Interviewer: The target is a pentapeptide repeat-containing protein from Gaiella sp., possibly just one domain of it.

Target sequence: DCRLDLVGLRFAKLERVVFRDCRMSECDFYEASLKDVTFERCELRGARFSGATIERVDLSACDLAGASGVDALRGARMSWDDVLANAPVFASALGIEILD

Starting antibody Fv, with heavy (H:) and light (L:) chains each numbered sequentially: VH: QVQLQQSDAELVKPGASVKISCKASGYTATNAIFHWVKQKPEQGLEWIGYILASYGLTKYNEKFKGKATLTADKSSSTAYMQLNSLTSEDSAVYFCKMFPQMYWGQGTTLTVSS VL: DIVMTQSQKFMSTSLGNRVSVTCKASQNVGEYVAWFQQKPGQSPKTLIYSAKRRQSGVPDRFTGSGSGTDFTLTINNVQSEDLAEYFCQQNNGGSSTFGGGTKLEIK

The predicted pose of the binder on its target:
């Protein structure tokens, strides 16, 4: 239930953290280390994950539109609806163009 | 607080078509998914399909292909379900449900009567 | 289609008790199960998603458990406002399906 818009968490070491109902637009996780972290119902629009390392990270009911560096989220767990709703960000990370 | 407002109840004759709306107000996710669900008395809940509002991508329960058509207007945060060739079997309450905020609309009662 | 079976159609309990509503999937659905509460005359309300995660605003006396094929919604310290029908739903990427529902009565 936190407001963390534009917060810089570059190089942060986060372990056993649950972000629940947080506004984290454009939050910066550059080269952060995330271990046993859960994002539940978080707004992560434009968040930056470049260079982050993760171990056991869940994203559930989150909005990742426009997020960058999401290849760093390799190994994260998401539901089907989560993947479907955020598909453009993953396509963009792979350089896949989404046609009309 | 996010709310889903569905259009008013409909009373129509067999063979007609109707279009039910579901408007999200308040904050919504950029790529919201609108699911549609049918509920007849004593028959439980049936999933009709979904539409991913930002792309217009749809998936339908095979039972409802040809019966239901899902569309969305992302500028107004409104999803629509059109039901065609109505029969008494289509009389039900129809709900929209949204992801990721997981709210349900209030329901739209459709009565098909000759 | 994946069949979601709620073998208990009716359950009756007293205030303060603990009840468990079960749901069995006809094939492995991972953790992609949600639980809904529907009070008479109202639209459904999401209680649990992803098998175990509580929706915002839902009292912590509602808990979900299970994975694979067997899922349980547990209501601790049952309150009078818990009089409702409870449904499970799977959403494993294909056509989604609901359980038949379990009506909870409170003596």
């Amino acid at each position: 239930d936190c407001r963390l818009d534009l917060v810089g968490l570059r190089f942060a070491k986060l372990e056993r953290v649950v972000f629940r109902d947080c506004r984290m637009s454009e939050c910066d996780f550059y080269e952060a280390s995330l271990k046993d972290v859960t994002f539940e119902r978080c707004e992560l629009r434009g968040a930056r994950f470049s260079g982050a390392t993760i171990e056991r990270v869940d994203l559930s009911a989150c909005d990742l539109a426009g997020a960058s560096g999401v290849d760093a989220l390799r190994g994260a767990r998401m539901s089907w609806d989560d993947v479907l709703a955020n598909a453009p960000v993953f396509a963009s990370a792979l350089g896949i163009e989404i046609l009309d | 607080q996010v709310q889903l407002q569905q259009s008013d109840a409909e009373l129509v004759k067999p063979g007609a078509s109707v279009k039910i709306s579901c408007k999200a107000s308040g904050y919504t996710a950029t790529n919201a998914i609108f699911h549609w669900v049918k509920q007849k008395p004593e028959q439980g809940l049936e999933w009709i399909g979904y539409i991913l509002a930002s792309y217009g991508l749809t998936k339908y329960n095979e039972k409802f292909k040809g019966k239901a058509t899902l569309t969305a207007d992302k500028s107004s945060s409104t999803a629509y379900m059109q039901l065609n060739s109505l029969t008494s079997e289509d009389s039900a309450v129809y709900f929209c449900k949204m992801f990721p905020q997981m709210y349900w609309g209030q329901g739209t009662t459709l009565t098909v009567s000759s | 289609d994946i069949v979601m079976t709620q073998s208990q159609k009716f359950m009756s309990t007293s205030l303060g008790n603990r009840v468990s509503v079960t749901c069995k999937a006809s094939q492995n659905v991972g953790e992609y199960v949600a639980w809904f509460q529907q009070k008479p005359g109202q639209s459904p309300k999401t209680l649990i998603y992803s098998a175990k995660r509580r929706q915002s605003g839902v009292p912590d006396r509602f808990t979900g458990s299970g994975s694979g094929t067997d899922f349980t919604l547990t209501i601790n310290n049952v309150q009078s406002e818990d009089l409702a029908e409870y449904f499970c739903q799977q959403n494993n990427g294909g056509s989604s399906t609901f359980g038949g529902g379990t009506k909870l009565e409170i003596k």

All structures and binding effects here are a model's predictions, not measurements.

Does H:N31R+H:Y55V+L:Y49V+L:G93Q help or hurt binding?

Designer: Neither, in the prediction, so the starting design remains the baseline. H:R31 trades a hydrogen bond to the target's A85 backbone for one to the C62 backbone, plus a salt bridge with D63. The valines lose H:Y55's contact with P88 and L:Y49's hydrogen bond to R41, while L:Q93, like the glycine, only grazes W80. Other light-chain links to R41 and D81 disappear. Gains and losses may cancel.

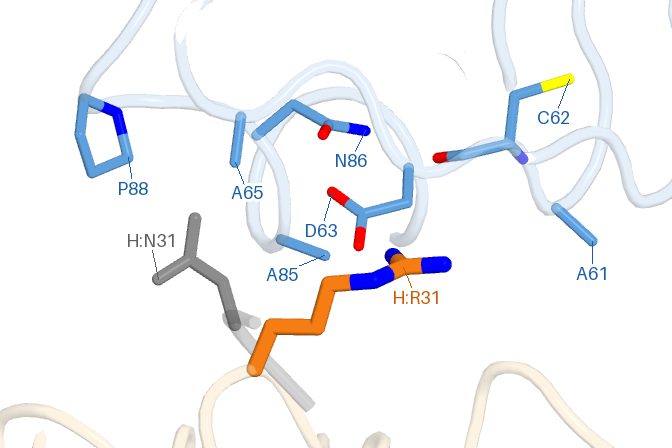
H:N31R near the target's C62, D63 and A85, with the old side chain gray, the new one orange and target residues blue. Throughout, dashed lines are the polar contacts of just the one model drawn; the text counts only contacts that most of the models share.

Interviewer: With unprefixed residues always the target's, how does H:A29N+H:T30D+H:N31V+H:F99R compare with the baseline?

Designer: Predicted binding is greatly impaired, and the model cannot place this mutant reliably. In the baseline, H:A29 and H:T30 skim D63, H:N31 bonds to A85, and H:F99 nestles among A61, D81, D82 and A85. Arginine might fit that space poorly despite the nearby acids, but any of these mutations could be responsible.

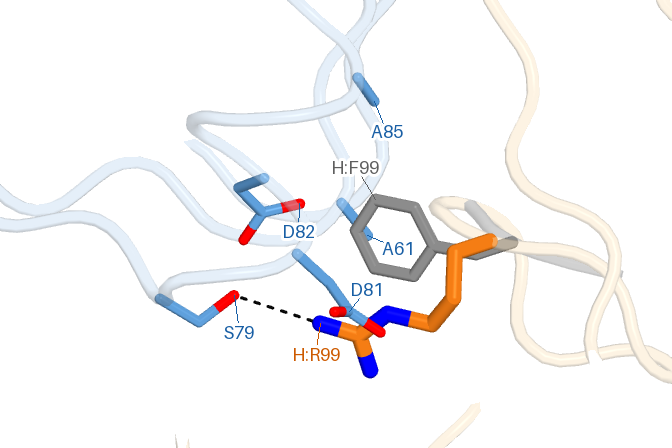
H:F99R beside the target's A61, D81, D82 and A85.

Interviewer: What does L:R53Y do?

Designer: It leaves predicted binding about unchanged. Arginine forms salt bridges with E40 and D58 on the target's strands. Tyrosine hydrogen-bonds to D58, keeps contact with E40 and S60, and reaches T38, while L:K52 ends up near the similarly charged R77. Broader contact seems to replace the charge pairing without beating it.

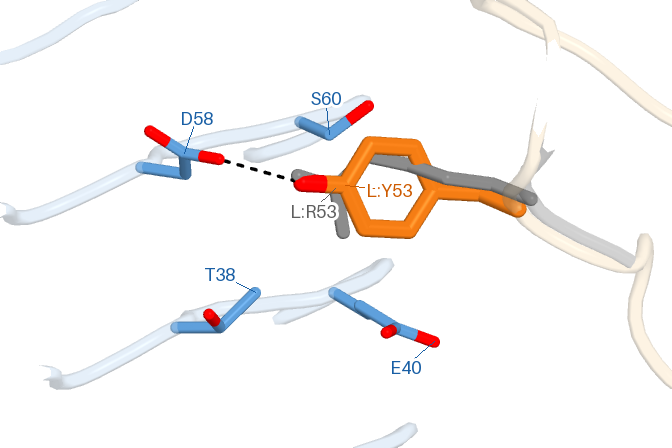
L:R53Y beside the target's T38, E40, D58 and S60.

Interviewer: What would you expect from H:Y27F+H:Y50F+H:L57N+H:F99I?

Designer: Expect much weaker binding, with no trustworthy pose. In the baseline, H:Y27 has no stable contact, H:Y50 rests on L84, and H:L57 brushes it. Branched isoleucine may fail to fill the space of H:F99's flat ring, though that mutation isn't isolated.

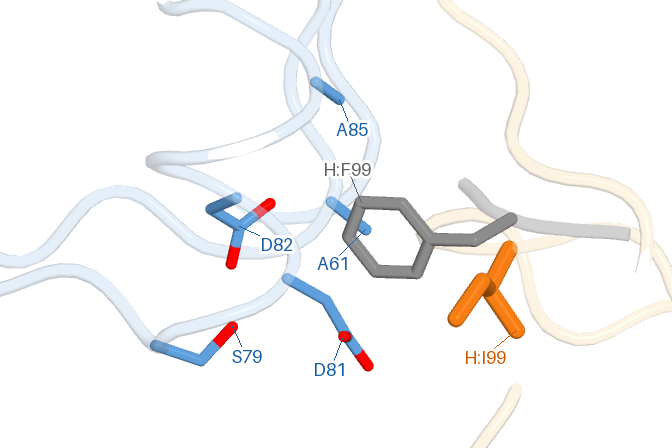
H:F99I beside the target's A61, D81, D82 and A85.

Interviewer: Does L:Y32E weaken or strengthen binding?

Designer: It strengthens predicted binding and becomes the baseline. Tyrosine simply leans on S79. Glutamate keeps that contact and hydrogen-bonds to the backbone of W80, where a helix begins. Exposed backbone amides at a helix start suit a carboxylate, which plausibly outweighs L:R53 now sitting near the positive R77.

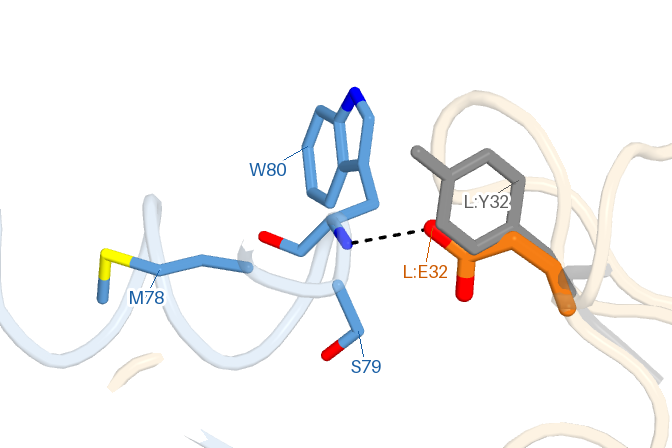
L:Y32E beside the target's M78, S79 and W80.

Interviewer: Does L:G93D help or hurt?

Designer: Neither, by the model, so it isn't kept. Glycine and aspartate both just graze W80, and the added charge finds no partner.

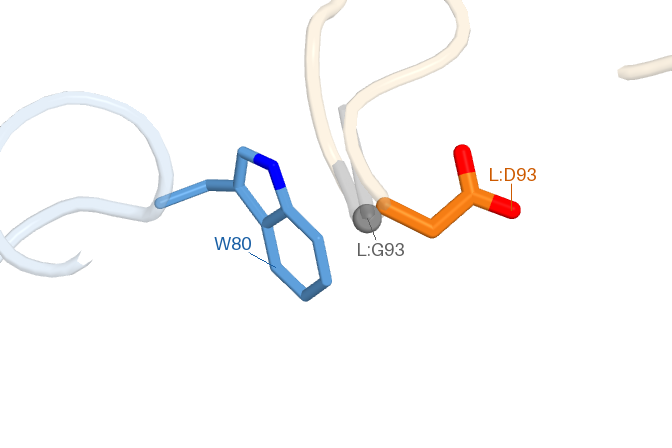
L:G93D near the target's W80.

Interviewer: How does H:H35K compare with the baseline?

Designer: Predicted binding improves, so it joins L:Y32E in the baseline. Histidine's hydrogen bond to D81 becomes a salt bridge. Lysine is reliably positive, unlike histidine, and probably complements this helix aspartate better.

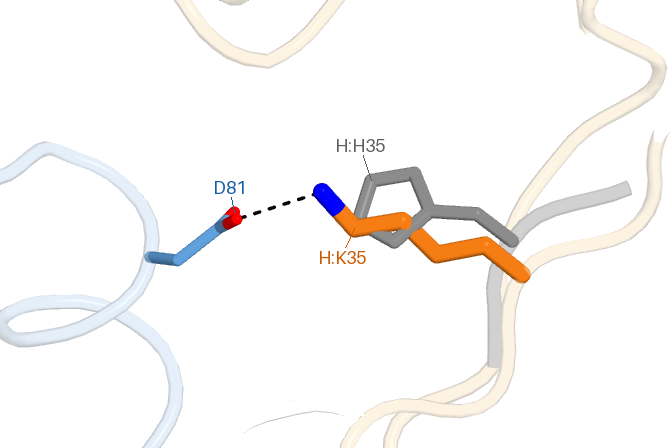
H:H35K beside the target's D81.

Interviewer: What does H:K35H+H:F99Y+L:R53Y+L:G94S do?

Designer: It severely impairs predicted binding. The D81 salt bridge reverts to a hydrogen bond. H:Y99 bonds to D82 but loses A61 and A85, so its hydroxyl may displace the ring. L:Y53 again trades salt bridges for a hydrogen bond and broader contact, and L:S94 loses a faint touch on W80. The heavy-chain mutations are my main suspects.

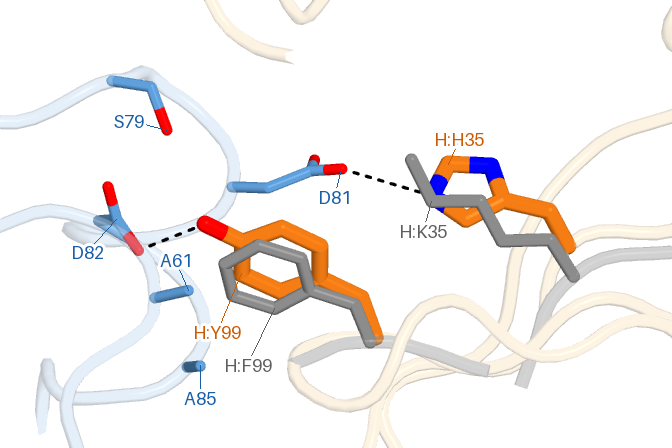
H:F99Y and H:K35H beside the target's A61, D81, D82 and A85.

Interviewer: What would you expect from H:K35H+L:E32Y+L:R53Y+L:S95T?

Designer: Expect far weaker binding. Both earlier gains are undone: the D81 salt bridge and the W80 backbone bond. L:Y32 bonds to the M78 backbone instead, apparently without compensating. L:Y53 makes its usual contacts, and L:T95, like the serine, has no lasting partner. The reversions probably explain much of the drop.

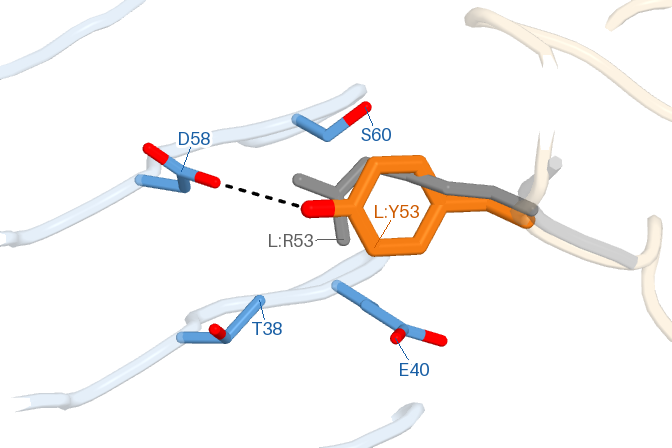
L:R53Y beside the target's T38, E40, D58 and S60.

Interviewer: Does H:L52Y+H:F99Y+L:E32I+L:S56Y weaken or strengthen binding?

Designer: It sharply weakens predicted binding, and no reliable pose emerges. Isoleucine's side chain cannot make L:E32's bond to W80. Tyrosines alter the H:F99 ring and add bulk where H:L52 skims L84 and A85 and where L:S56 meets R41. I can't divide the blame.

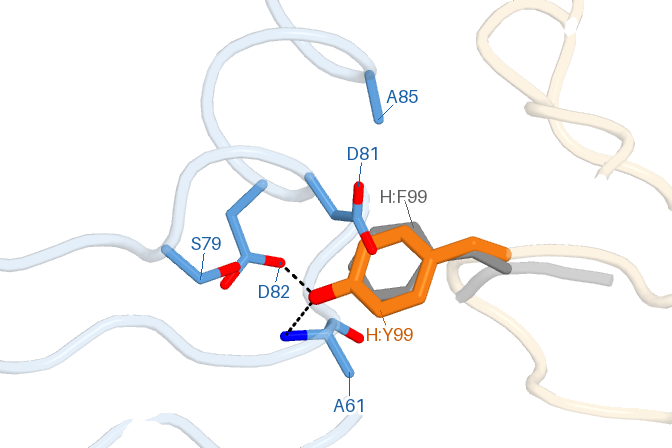
H:F99Y beside the target's A61, D81, D82 and A85.

Interviewer: Does L:E32Y alone help or hurt?

Designer: It hurts predicted binding. Contact with S79 survives, but the W80 backbone bond goes, even as H:Y55 gains contact with I98. This isolated reversal supports the value of the glutamate.

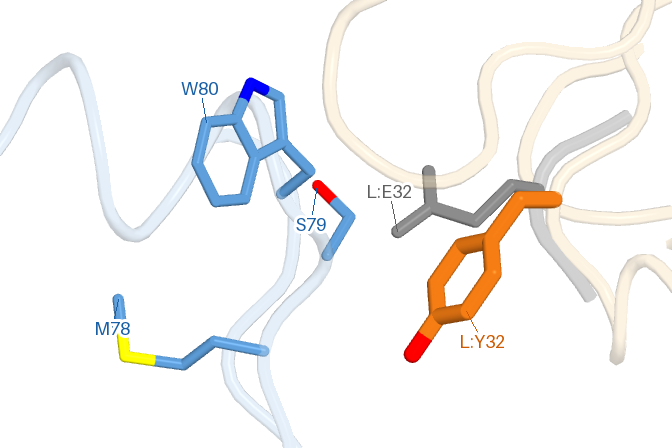
L:E32Y beside the target's M78, S79 and W80.

Interviewer: How does L:S56F compare with the baseline?

Designer: Predicted binding is comparable. Serine sits against R41, and phenylalanine against D21 instead. Exchanging one loop contact for another seems to gain nothing, so serine stays.

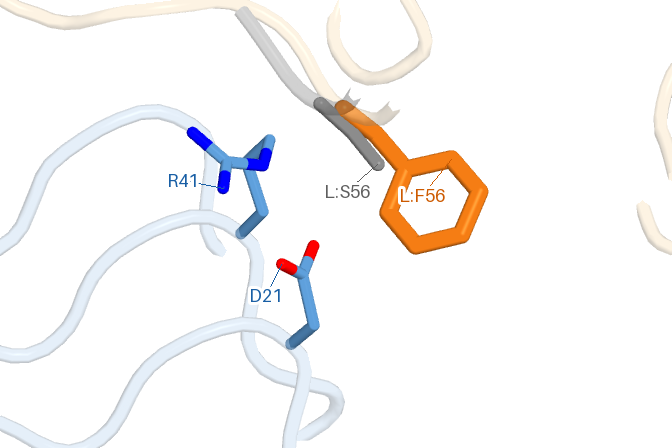
L:S56F near the target's D21 and R41.

Interviewer: What does H:Y55R do?

Designer: It leaves modelled binding much the same. Arginine gives up P88, lies along I98 and forms a salt bridge with the terminal D100, while H:Y50 picks up W80. A charge pair at a potentially mobile chain end may be worth little, and the baseline stands.

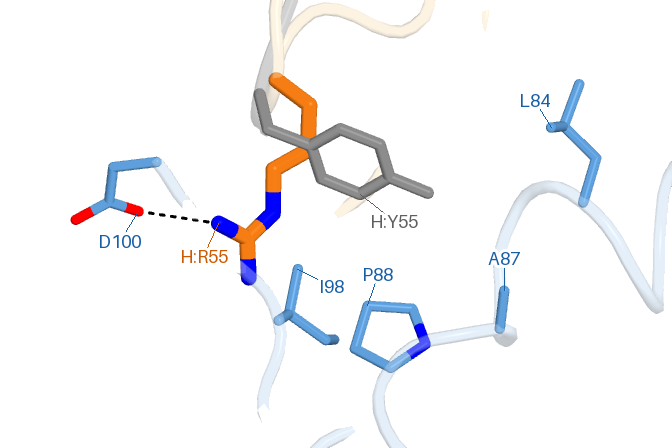
H:Y55R near the target's P88, I98 and D100.

Interviewer: What would you expect from H:Y27T+H:Y50R+L:E32D+L:N91D?

Designer: Expect weaker binding. In the current baseline H:Y27 hydrogen-bonds to R45 and D63, whereas threonine only brushes E43. H:R50 preserves contact with L84. L:D32 loses S79 and W80, perhaps because aspartate is too short. L:D91 replaces a hydrogen bond to D81 with a negative charge beside that acid. Several of these could contribute.

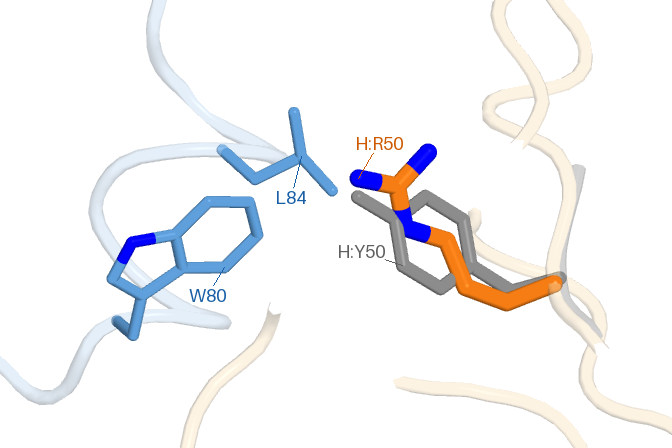
H:Y50R beside the target's W80 and L84.

Interviewer: Does H:N31L+H:Y55T+L:Y49L+L:G93W weaken or strengthen binding?

Designer: It greatly weakens predicted binding. H:L31 and L:W93 turn marginal contacts into firmer ones, with D63 and A85 for the leucine and W80 for the tryptophan. But H:T55 loses P88, L:L49 loses R41 and A61, and the L:R53 salt bridge to D58 and L:R54 bond to R41 vanish. The first mutant also lost both tyrosines without an overall cost, so their removal may not be the whole explanation. That mutant had a new D63 salt bridge, which this one lacks.

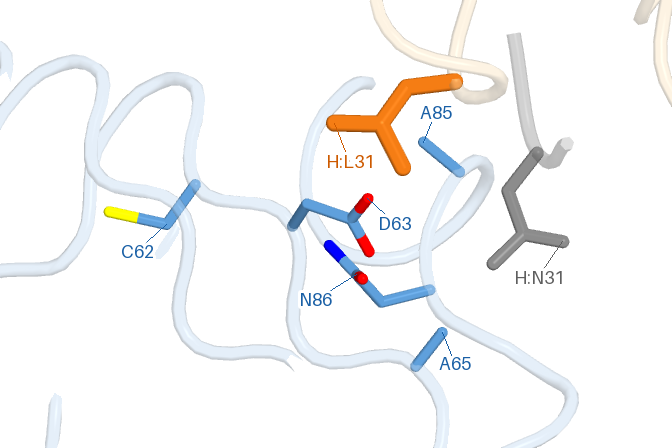
H:N31L near the target's D63, A65 and A85.

Interviewer: Does H:Y27D+H:T28I+H:Y50W+L:R53Y help or hurt?

Designer: It helps predicted binding, and all four mutations enter the baseline. H:D27 exchanges bonds to R45 and D63 for a salt bridge with R23, despite nearby E43. H:I28 retains the backbone bond to R45, and H:T30 now bonds to D63 and touches A65. The larger H:W50 ring covers W80 as well as L84. L:Y53 replaces arginine's salt bridges with its D58 hydrogen bond and added T38 contact. It was neutral alone earlier, so the heavy chain may supply the gain, but no single mutation can take credit.

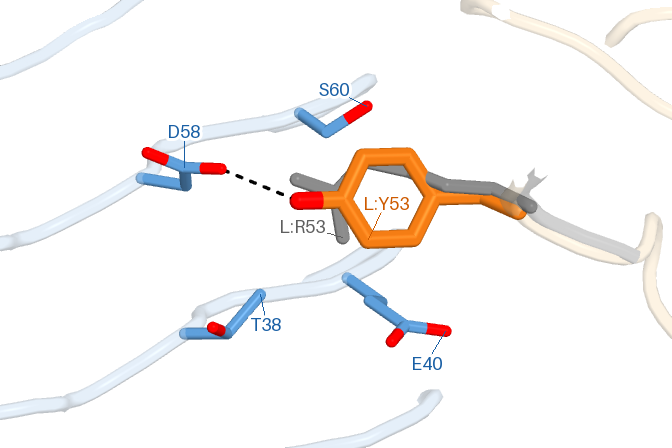
L:R53Y beside the target's T38, E40, D58 and S60.

Interviewer: How does L:Y53G compare with the baseline?

Designer: Predicted binding is impaired. Glycine abandons T38, E40, S60 and D58, and L:Y49 loses A61. Since arginine and tyrosine performed similarly, this position seems to need a side chain that spans the strands and bonds to D58.

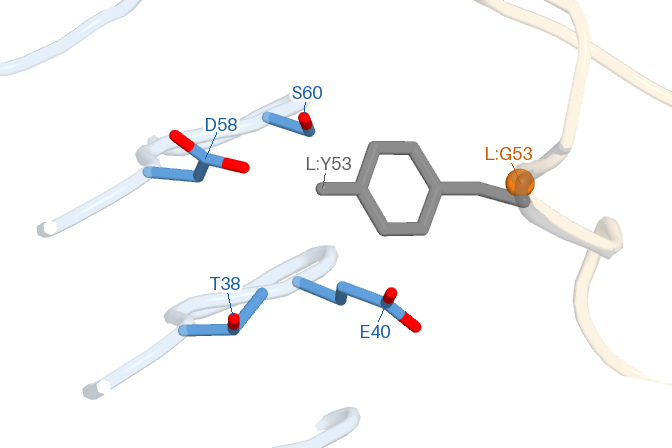
L:Y53G beside the target's T38, E40, D58 and S60.

Interviewer: What does L:R54Q do?

Designer: It leaves predicted binding essentially unchanged and isn't adopted. Both residues bond to R41 through their own backbone, so the side chain probably matters little.

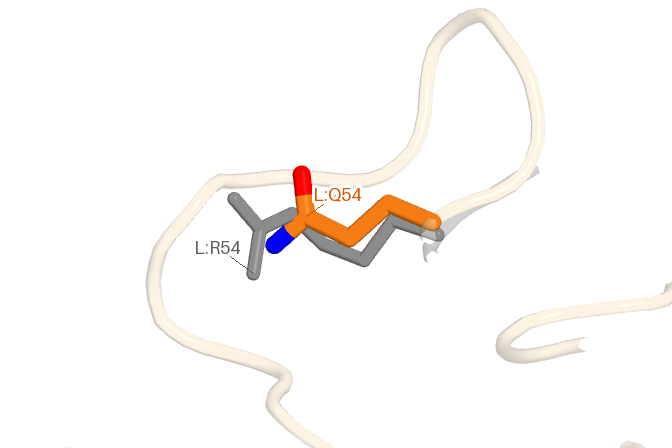
L:R54Q, with no target residue close enough to be drawn.

Interviewer: Which design comes out best?

Designer: The one carrying H:Y27D+H:T28I+H:H35K+H:Y50W+L:Y32E+L:R53Y. Its predicted binding is far better than the starting design's, with moderate confidence in the interface.

Its sequence is: VH: QVQLQQSDAELVKPGASVKISCKASGDIATNAIFKWVKQKPEQGLEWIGWILASYGLTKYNEKFKGKATLTADKSSSTAYMQLNSLTSEDSAVYFCKMFPQMYWGQGTTLTVSS VL: DIVMTQSQKFMSTSLGNRVSVTCKASQNVGEEVAWFQQKPGQSPKTLIYSAKYRQSGVPDRFTGSGSGTDFTLTINNVQSEDLAEYFCQQNNGGSSTFGGGTKLEIK

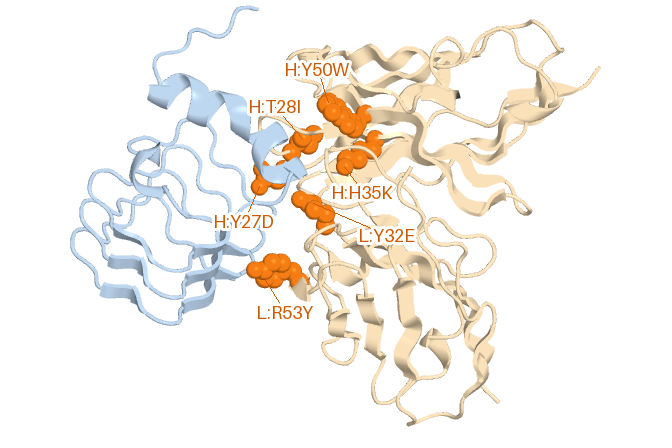
The whole final complex, with the target pale blue, the binder pale orange and side chains that differ from the start as orange spheres.

Interviewer: What does this target want from a binder?

Designer: The predictions favor precise polar partners at the start of the W80 helix: glutamate at L:32 for the W80 backbone and lysine at H:35 for D81. These have the clearest support, with neutral L:N91 also bonding to D81. Nonpolar contacts surround them, from H:F99 at A61 and A85, H:I33 and H:L52 at L84, and H:W50 across W80 and L84.

On the strands, they favor tyrosine or arginine at L:53, reaching E40, D58 and S60. In the loops, L:Y49 bonds to R41, and H:D27 and H:T30 engage R23, R45 and D63, though their individual worth is unresolved. H:55, L:54, L:56 and L:93 each tolerate a single substitution without benefit.

The predictions argue against glycine at L:53 and against giving up L:E32 or H:K35. More tentatively, avoid placing an acid beside D81 or replacing H:F99. Every mutant that alters that phenylalanine fares far worse, although each carries other mutations too.